# Substitutions at the interface of a minibinder with a DUF721 protein

The starting design was a helical minibinder of 94 residues, directed against a DUF721 domain-containing protein from the Cyanobacteriota/Melainabacteria group.

Target sequence: MAEKLGNILDGLNYGIGQTIKVCEQLNLWAGINDDRVKKNTEAVSIRKKVLIVLTSSSAWAQELTFLKVELIKKFNALARCEAIVDIKFSPKLVGDRHA

Starting binder sequence: SPADSGIPTPAQRREIKRLFAEIAKHPRRAFRVLRSFGFTAQQARDFLLLIRYALAEPSPARFDELLDAFLANAPGVTPRIFLRLLRRIRRRIQ

Modelled complex:
Amino acid sequence: MAEKLGNILDGLNYGIGQTIKVCEQLNLWAGINDDRVKKNTEAVSIRKKVLIVLTSSSAWAQELTFLKVELIKKFNALARCEAIVDIKFSPKLVGDRHA
Amino acid sequence: SPADSGIPTPAQRREIKRLFAEIAKHPRRAFRVLRSFGFTAQQARDFLLLIRYALAEPSPARFDELLDAFLANAPGVTPRIFLRLLRRIRRRIQ
């Protein structure tokens, strides 16, 4: 009983720490891009070291995909570790969640 | 299965978000309650920071994604266990 409770609290605090780290890493996306890119993109998650970025259009997704290798390098340089190994760019749906 | 045990229902998600909002209104009291439960000062600050990040998400889908990622990295922490903890914090805050 006491060992199970201790394991639950350890799991809780590990999950909290990992989630905060990801949130702070997502904020790095703004640091590697100019204002035009930032205005048209939103970094939304990192899953299995893949950064998920939503774009305002399919044209933005296509353009940024061509720059993927450079963007990964810049991101990890700012993170000072291999935080991501890939980026997936997905255009937002028409009439997105704010409507 | 991990999917069944780790995935909150829509009702659980709404209650978690409501409890987060209530706890966030009283950060100093919430800190003291977390300390009384055995969290270190850093762990208590991190817990409240997680709540702030989650409440800052602009949509329910974004909140749900953050919550799912948190639970996926928290072995042994089911939505039920997490809700019991949040309800105890809220009760101690009043």

All structures, and all gains, losses and neutral effects described here, were computed rather than measured.

The binder lay mainly along the target's N-terminal helical region. Binder residues Phe39, Phe47, Leu50 and Phe70 covered a largely hydrophobic strip formed by target Leu9, Leu12, Ile16 and Thr19. Farther along, binder helix 4 reached a target strand, where its Arg62 hydrogen-bonded to the backbone of target Val44 and its Glu65 formed a salt bridge with target Arg47. Each variant was compared with the baseline, the best design up to that point.

## F47M and E65R

Once F47M and E65R were introduced, the predicted interaction weakened. Met47 still met target Ile16, but Arg65 lost the salt bridge to target Arg47 and only grazed Val44, and the binder shifted on the target. Repulsion between the arginines was plausible, although neither substitution was tested alone.

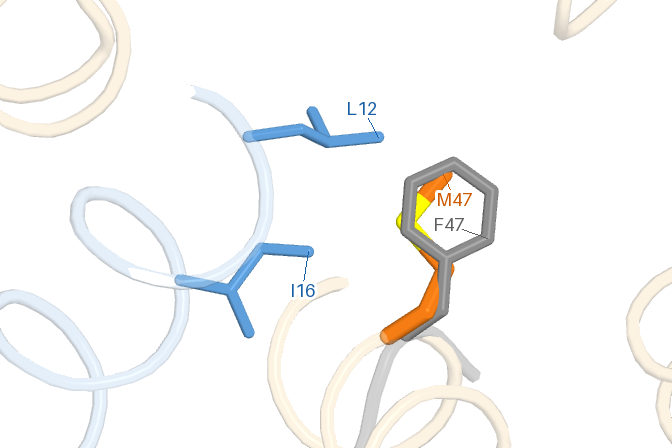
F47M, with the old side chain in gray, the new one in orange, and target Leu12 and Ile16 in blue. The close-ups each come from a single predicted structure, whose polar contacts are dashed; the text follows the consensus of the predictions, so the two can differ.

## P58R

P58R made no appreciable difference to predicted complex formation. Neither proline nor arginine held a stable contact with the target from this loop position, and the starting design remained the baseline.

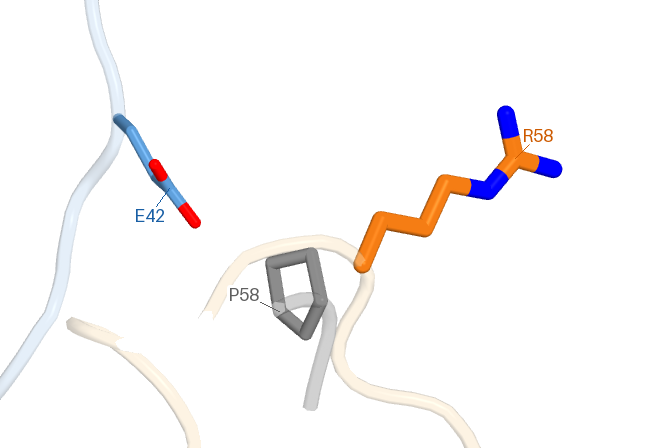
P58R, shown with target Glu42.

## P58R and E65F

For P58R together with E65F, the computed binding verdict was favorable. Arg58 only brushed target Glu42, whereas Phe65 exchanged the salt bridge for contacts with target Val22, Leu26, Val44 and Ser45. Binder Arg62 also gained a hydrogen bond to target Asn27. Since P58R alone had been neutral, the gain probably arose from E65F, alone or in concert with it. Both substitutions were carried forward.

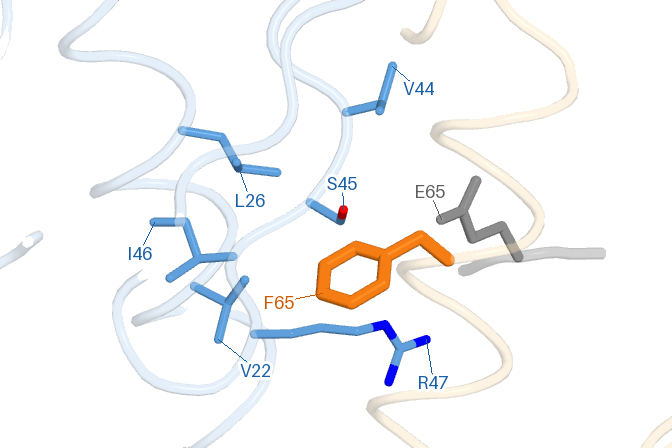
E65F, shown with target Val22, Leu26 and Val44 to Arg47.

## A69N

Introduced into this baseline, A69N gave a greatly improved predicted affinity. Alanine had scarcely reached target Thr19, while asparagine formed a hydrogen bond with it. The amide probably supplied a polar partner for a threonine otherwise surrounded by hydrophobic binder side chains. A69N was retained.

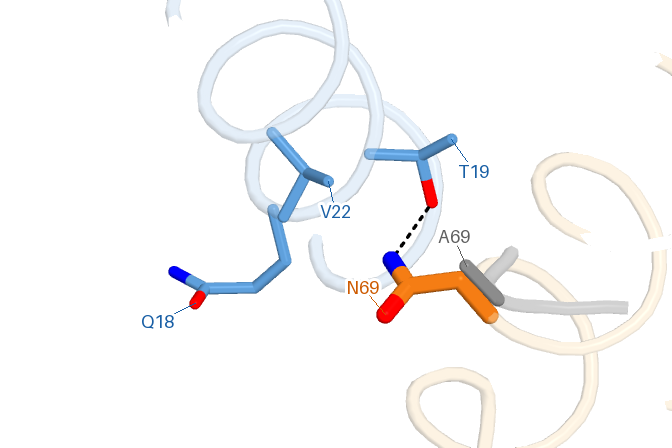
A69N, shown with target Gln18, Thr19 and Val22.

## F70Y

The modelled interaction with the target suffered in the F70Y variant. Phe70 had rested against target Leu12, Gly15, Ile16 and Thr19, with a backbone hydrogen bond to Thr19. Tyrosine bonded to the backbone of Leu12 but gave up Gly15 and Thr19, and binder Phe39 and Leu50 lost contacts as others formed nearby. Accommodating the hydroxyl may have disturbed the fit along the strip.

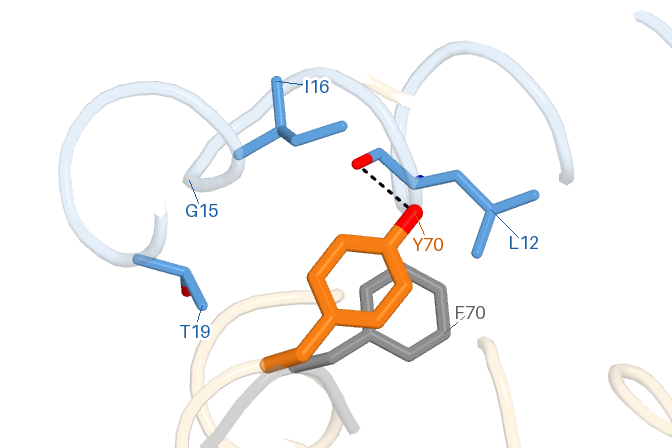
F70Y, shown with target Leu12, Gly15, Ile16 and Thr19.

## F65N

Predicted affinity after F65N was reduced. In the baseline, the ring spanned target Val22, Leu26, Ser45, Ile46 and Arg47. Asparagine kept only Ser45 and added a hydrogen bond to the backbone of target Val44, an exchange that apparently fell short in this background.

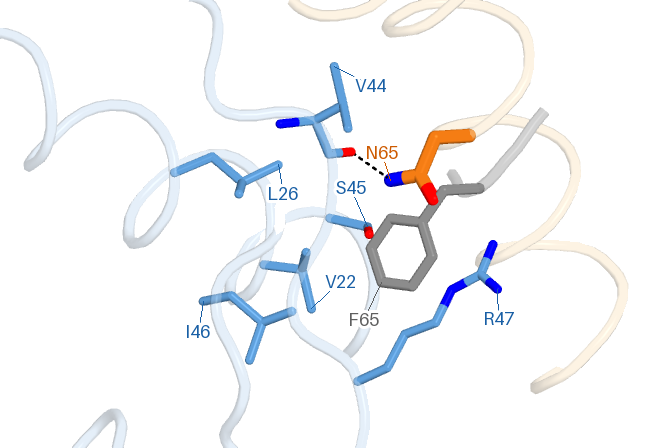
F65N, shown with target Val22, Leu26 and Val44 to Arg47.

## F65L

With F65L in place, the computed interaction weakened sharply. Leucine made none of the ring's contacts and only skimmed target Val44. Binder Ala61 also parted from Val44, and binder Arg62 lost its hydrogen bond to target Asn27. Hydrophobicity alone therefore seemed insufficient here, perhaps because a branched side chain fitted the surface poorly.

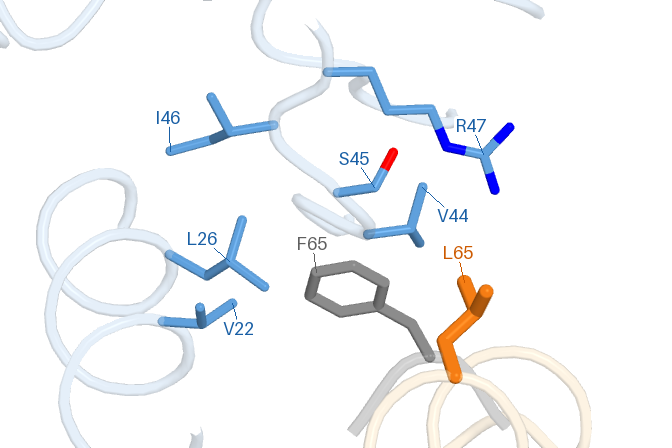
F65L, shown with target Val22, Leu26 and Val44 to Arg47.

## F47Y

The verdict on F47Y was unfavorable for predicted binding. Tyrosine touched target Ile16 as phenylalanine had, while target Leu12 lost binder Phe39 and gained binder Leu85. These small changes did not clearly explain the result, though a hydroxyl could be costly to bury in nonpolar surroundings.

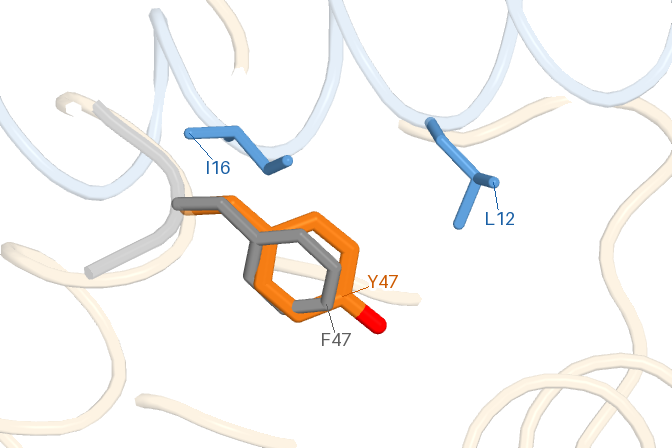
F47Y, shown with target Leu12 and Ile16.

## A74K

A74K left the binder with a severely compromised predicted affinity. Alanine had sat lightly beside target Gly11, Leu12 and Gly15. Lysine pressed against the first two and hydrogen-bonded to the backbone of target Tyr14, but binder Phe39, Phe65 and Leu66 lost their contacts with target Asn13, Arg47 and Thr19, respectively. Glycines allow a helix to be approached closely, and a long side chain here may have unsettled the wider interface.

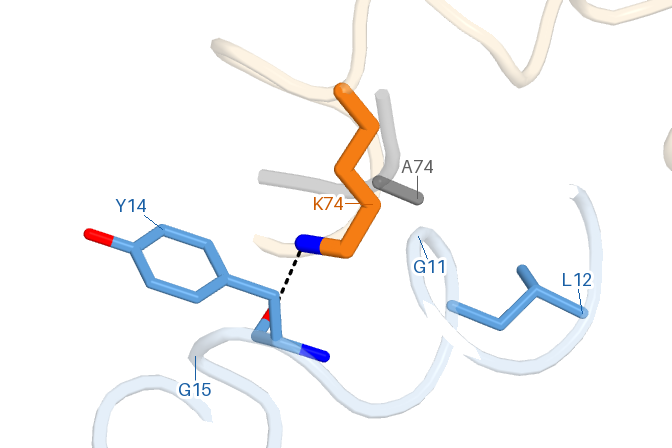
A74K, shown with target Gly11, Leu12, Tyr14 and Gly15.

## F70V

The modelled interaction was essentially unaffected in the F70V variant. Valine no longer reached target Leu12, Gly15 or Ile16, but it preserved both the contact and the backbone hydrogen bond with Thr19. Tyrosine had lost these, suggesting that engaging Thr19 mattered more than having a ring. The baseline kept Phe70.

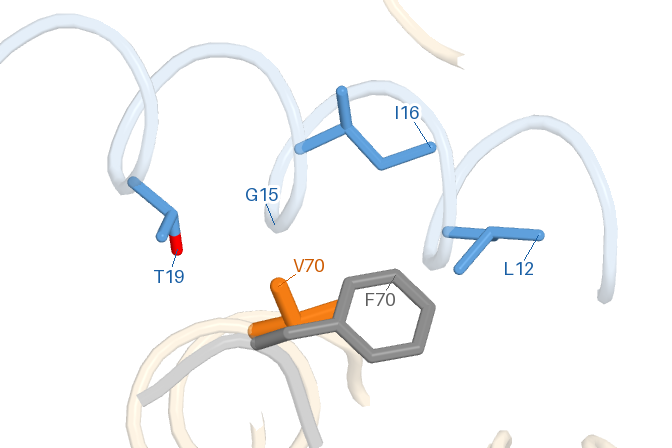
F70V, shown with target Leu12, Gly15, Ile16 and Thr19.

## E57A

After E57A, predicted affinity for the target improved. Binder Glu57 had placed a negative charge close to target Glu42, whereas alanine made only glancing contact with it. Relief of repulsion was the likeliest reason, although binder Phe37 and Tyr53 also gained contacts with target Leu5 and Ile20, respectively. E57A joined the baseline.

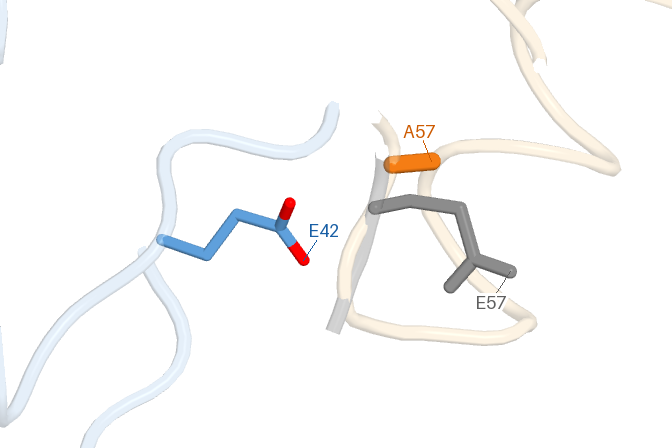
E57A, shown with target Glu42.

## Q43H and R58K

Together, Q43H and R58K had little consequence for computed complex formation. Histidine reproduced the glutamine's hydrogen bond to target Asn13. Binder Arg58 by now engaged target Glu42 and bonded to the backbones of Lys38, Lys39 and Thr41, and lysine preserved all of this except the bond to Lys39. Neither substitution was adopted.

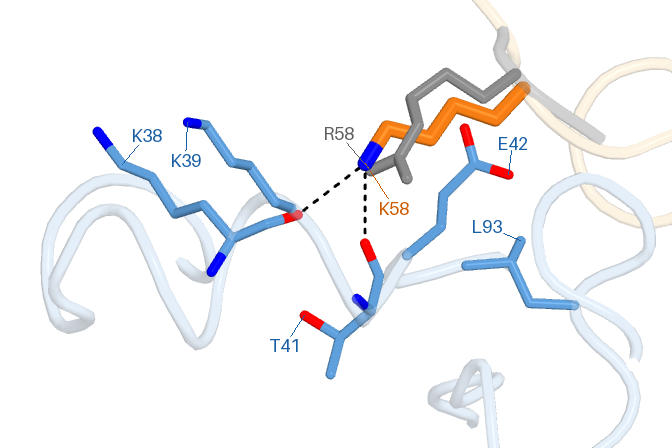
R58K, shown with target Lys38, Lys39, Thr41 and Glu42.

## F65S

For F65S, the predicted binding verdict was neutral. Serine surrendered the ring's contacts with target Val22, Leu26, Ser45 and Arg47 for a hydrogen bond to the backbone of Val44. Asparagine had made the same bond and fared worse, so the contacts did not explain this tolerance. Serine's smaller size or the newer Ala57 background may have mattered. Phe65 stayed in the baseline.

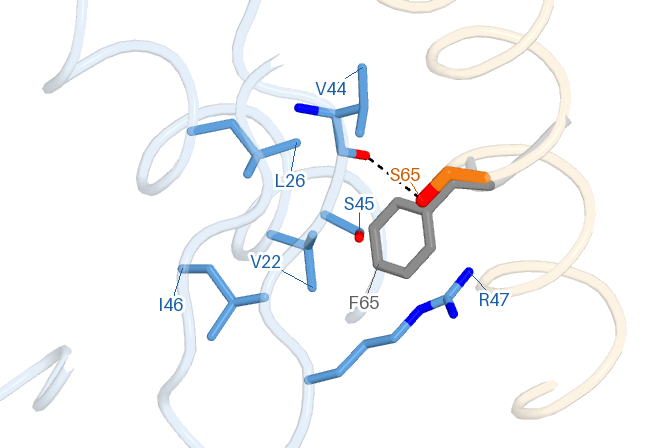
F65S, shown with target Val22, Leu26 and Val44 to Arg47.

## F39T

When F39T was introduced, the expected affinity was conserved. Phenylalanine had covered target Leu9, Leu12 and Asn13, while threonine only just reached Leu9. The ring on this loop thus appeared dispensable, but its replacement offered no advantage and was not kept.

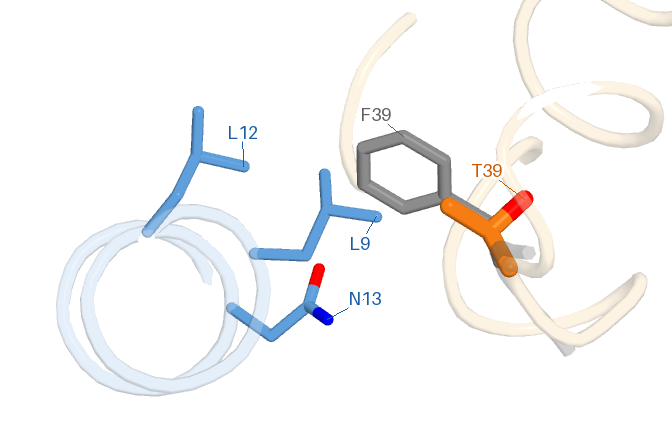
F39T, shown with target Leu9, Leu12 and Asn13.

## R58K and R88K

The computed interaction was much the same in the variant carrying R58K and R88K. Lys58 again held target Lys38, Thr41 and Glu42 while releasing Lys39, and Lys88 lost only a marginal contact with target Met1. Both substitutions preserved the positive charge, and neither was carried forward.

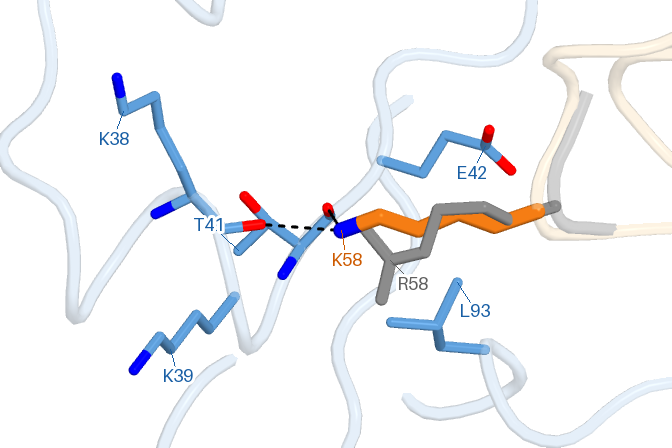
R58K, shown with target Lys38, Lys39, Thr41 and Glu42.

## F47I

Predicted affinity after F47I was effectively unchanged. Isoleucine maintained the contact with target Ile16 and added Leu12, while binder Phe37, Phe39 and Val77 lost contacts elsewhere. Set beside F47Y, this suggested that nonpolar character counted for more than aromaticity here. The baseline was left as it stood.

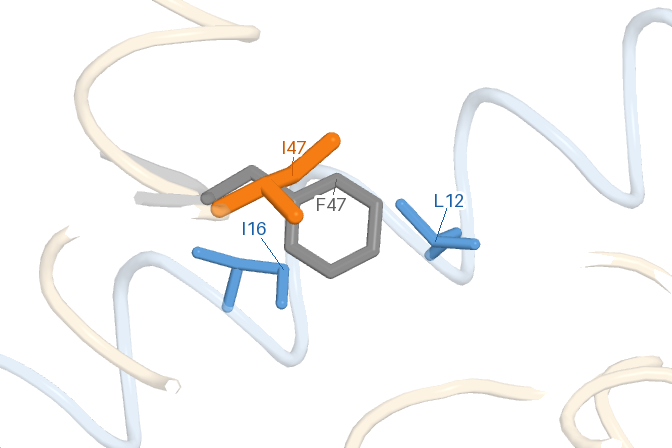
F47I, shown with target Leu12 and Ile16.

## The resulting design and the target's preferences

The best design carried E57A, P58R, E65F and A69N. It was predicted to bind far better than the starting design, and its interface was modelled with confidence.

Final binder sequence: SPADSGIPTPAQRREIKRLFAEIAKHPRRAFRVLRSFGFTAQQARDFLLLIRYALAARSPARFDFLLDNFLANAPGVTPRIFLRLLRRIRRRIQ

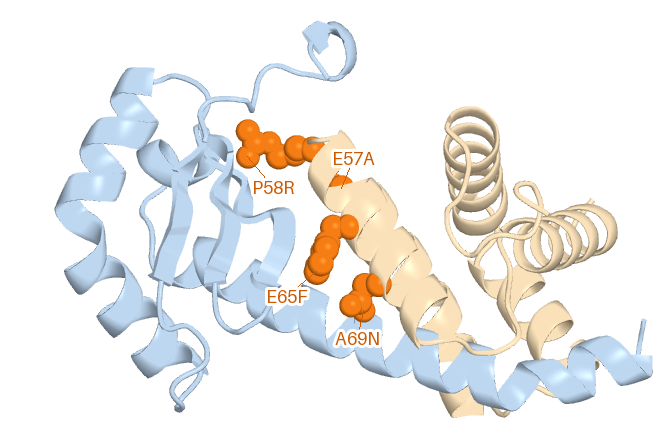
The final complex, with the target in pale blue, the binder in pale orange, and the side chains that differ from the start as orange spheres.

The predictions favored a binder that combined nonpolar cover of target Leu12, Ile16 and Ile20 with hydrogen bonding to target Thr19. Asparagine at binder position 69 gave the largest gain. Binder positions 47 and 70 accepted phenylalanine or a branched aliphatic residue (isoleucine and valine, respectively), whereas tyrosine was disfavored at both. At binder position 74, facing the target's glycines, alanine was strongly preferred to lysine.

Beside the target strand, the predictions favored phenylalanine at binder position 65, with serine a comparable alternative in the final background. Asparagine and especially leucine were disfavored there. Near target Glu42, they favored a small neutral residue over an acidic one at binder position 57, and accepted either arginine or lysine at 58. Binder positions 39, 43 and 88 tolerated the substitutions tried.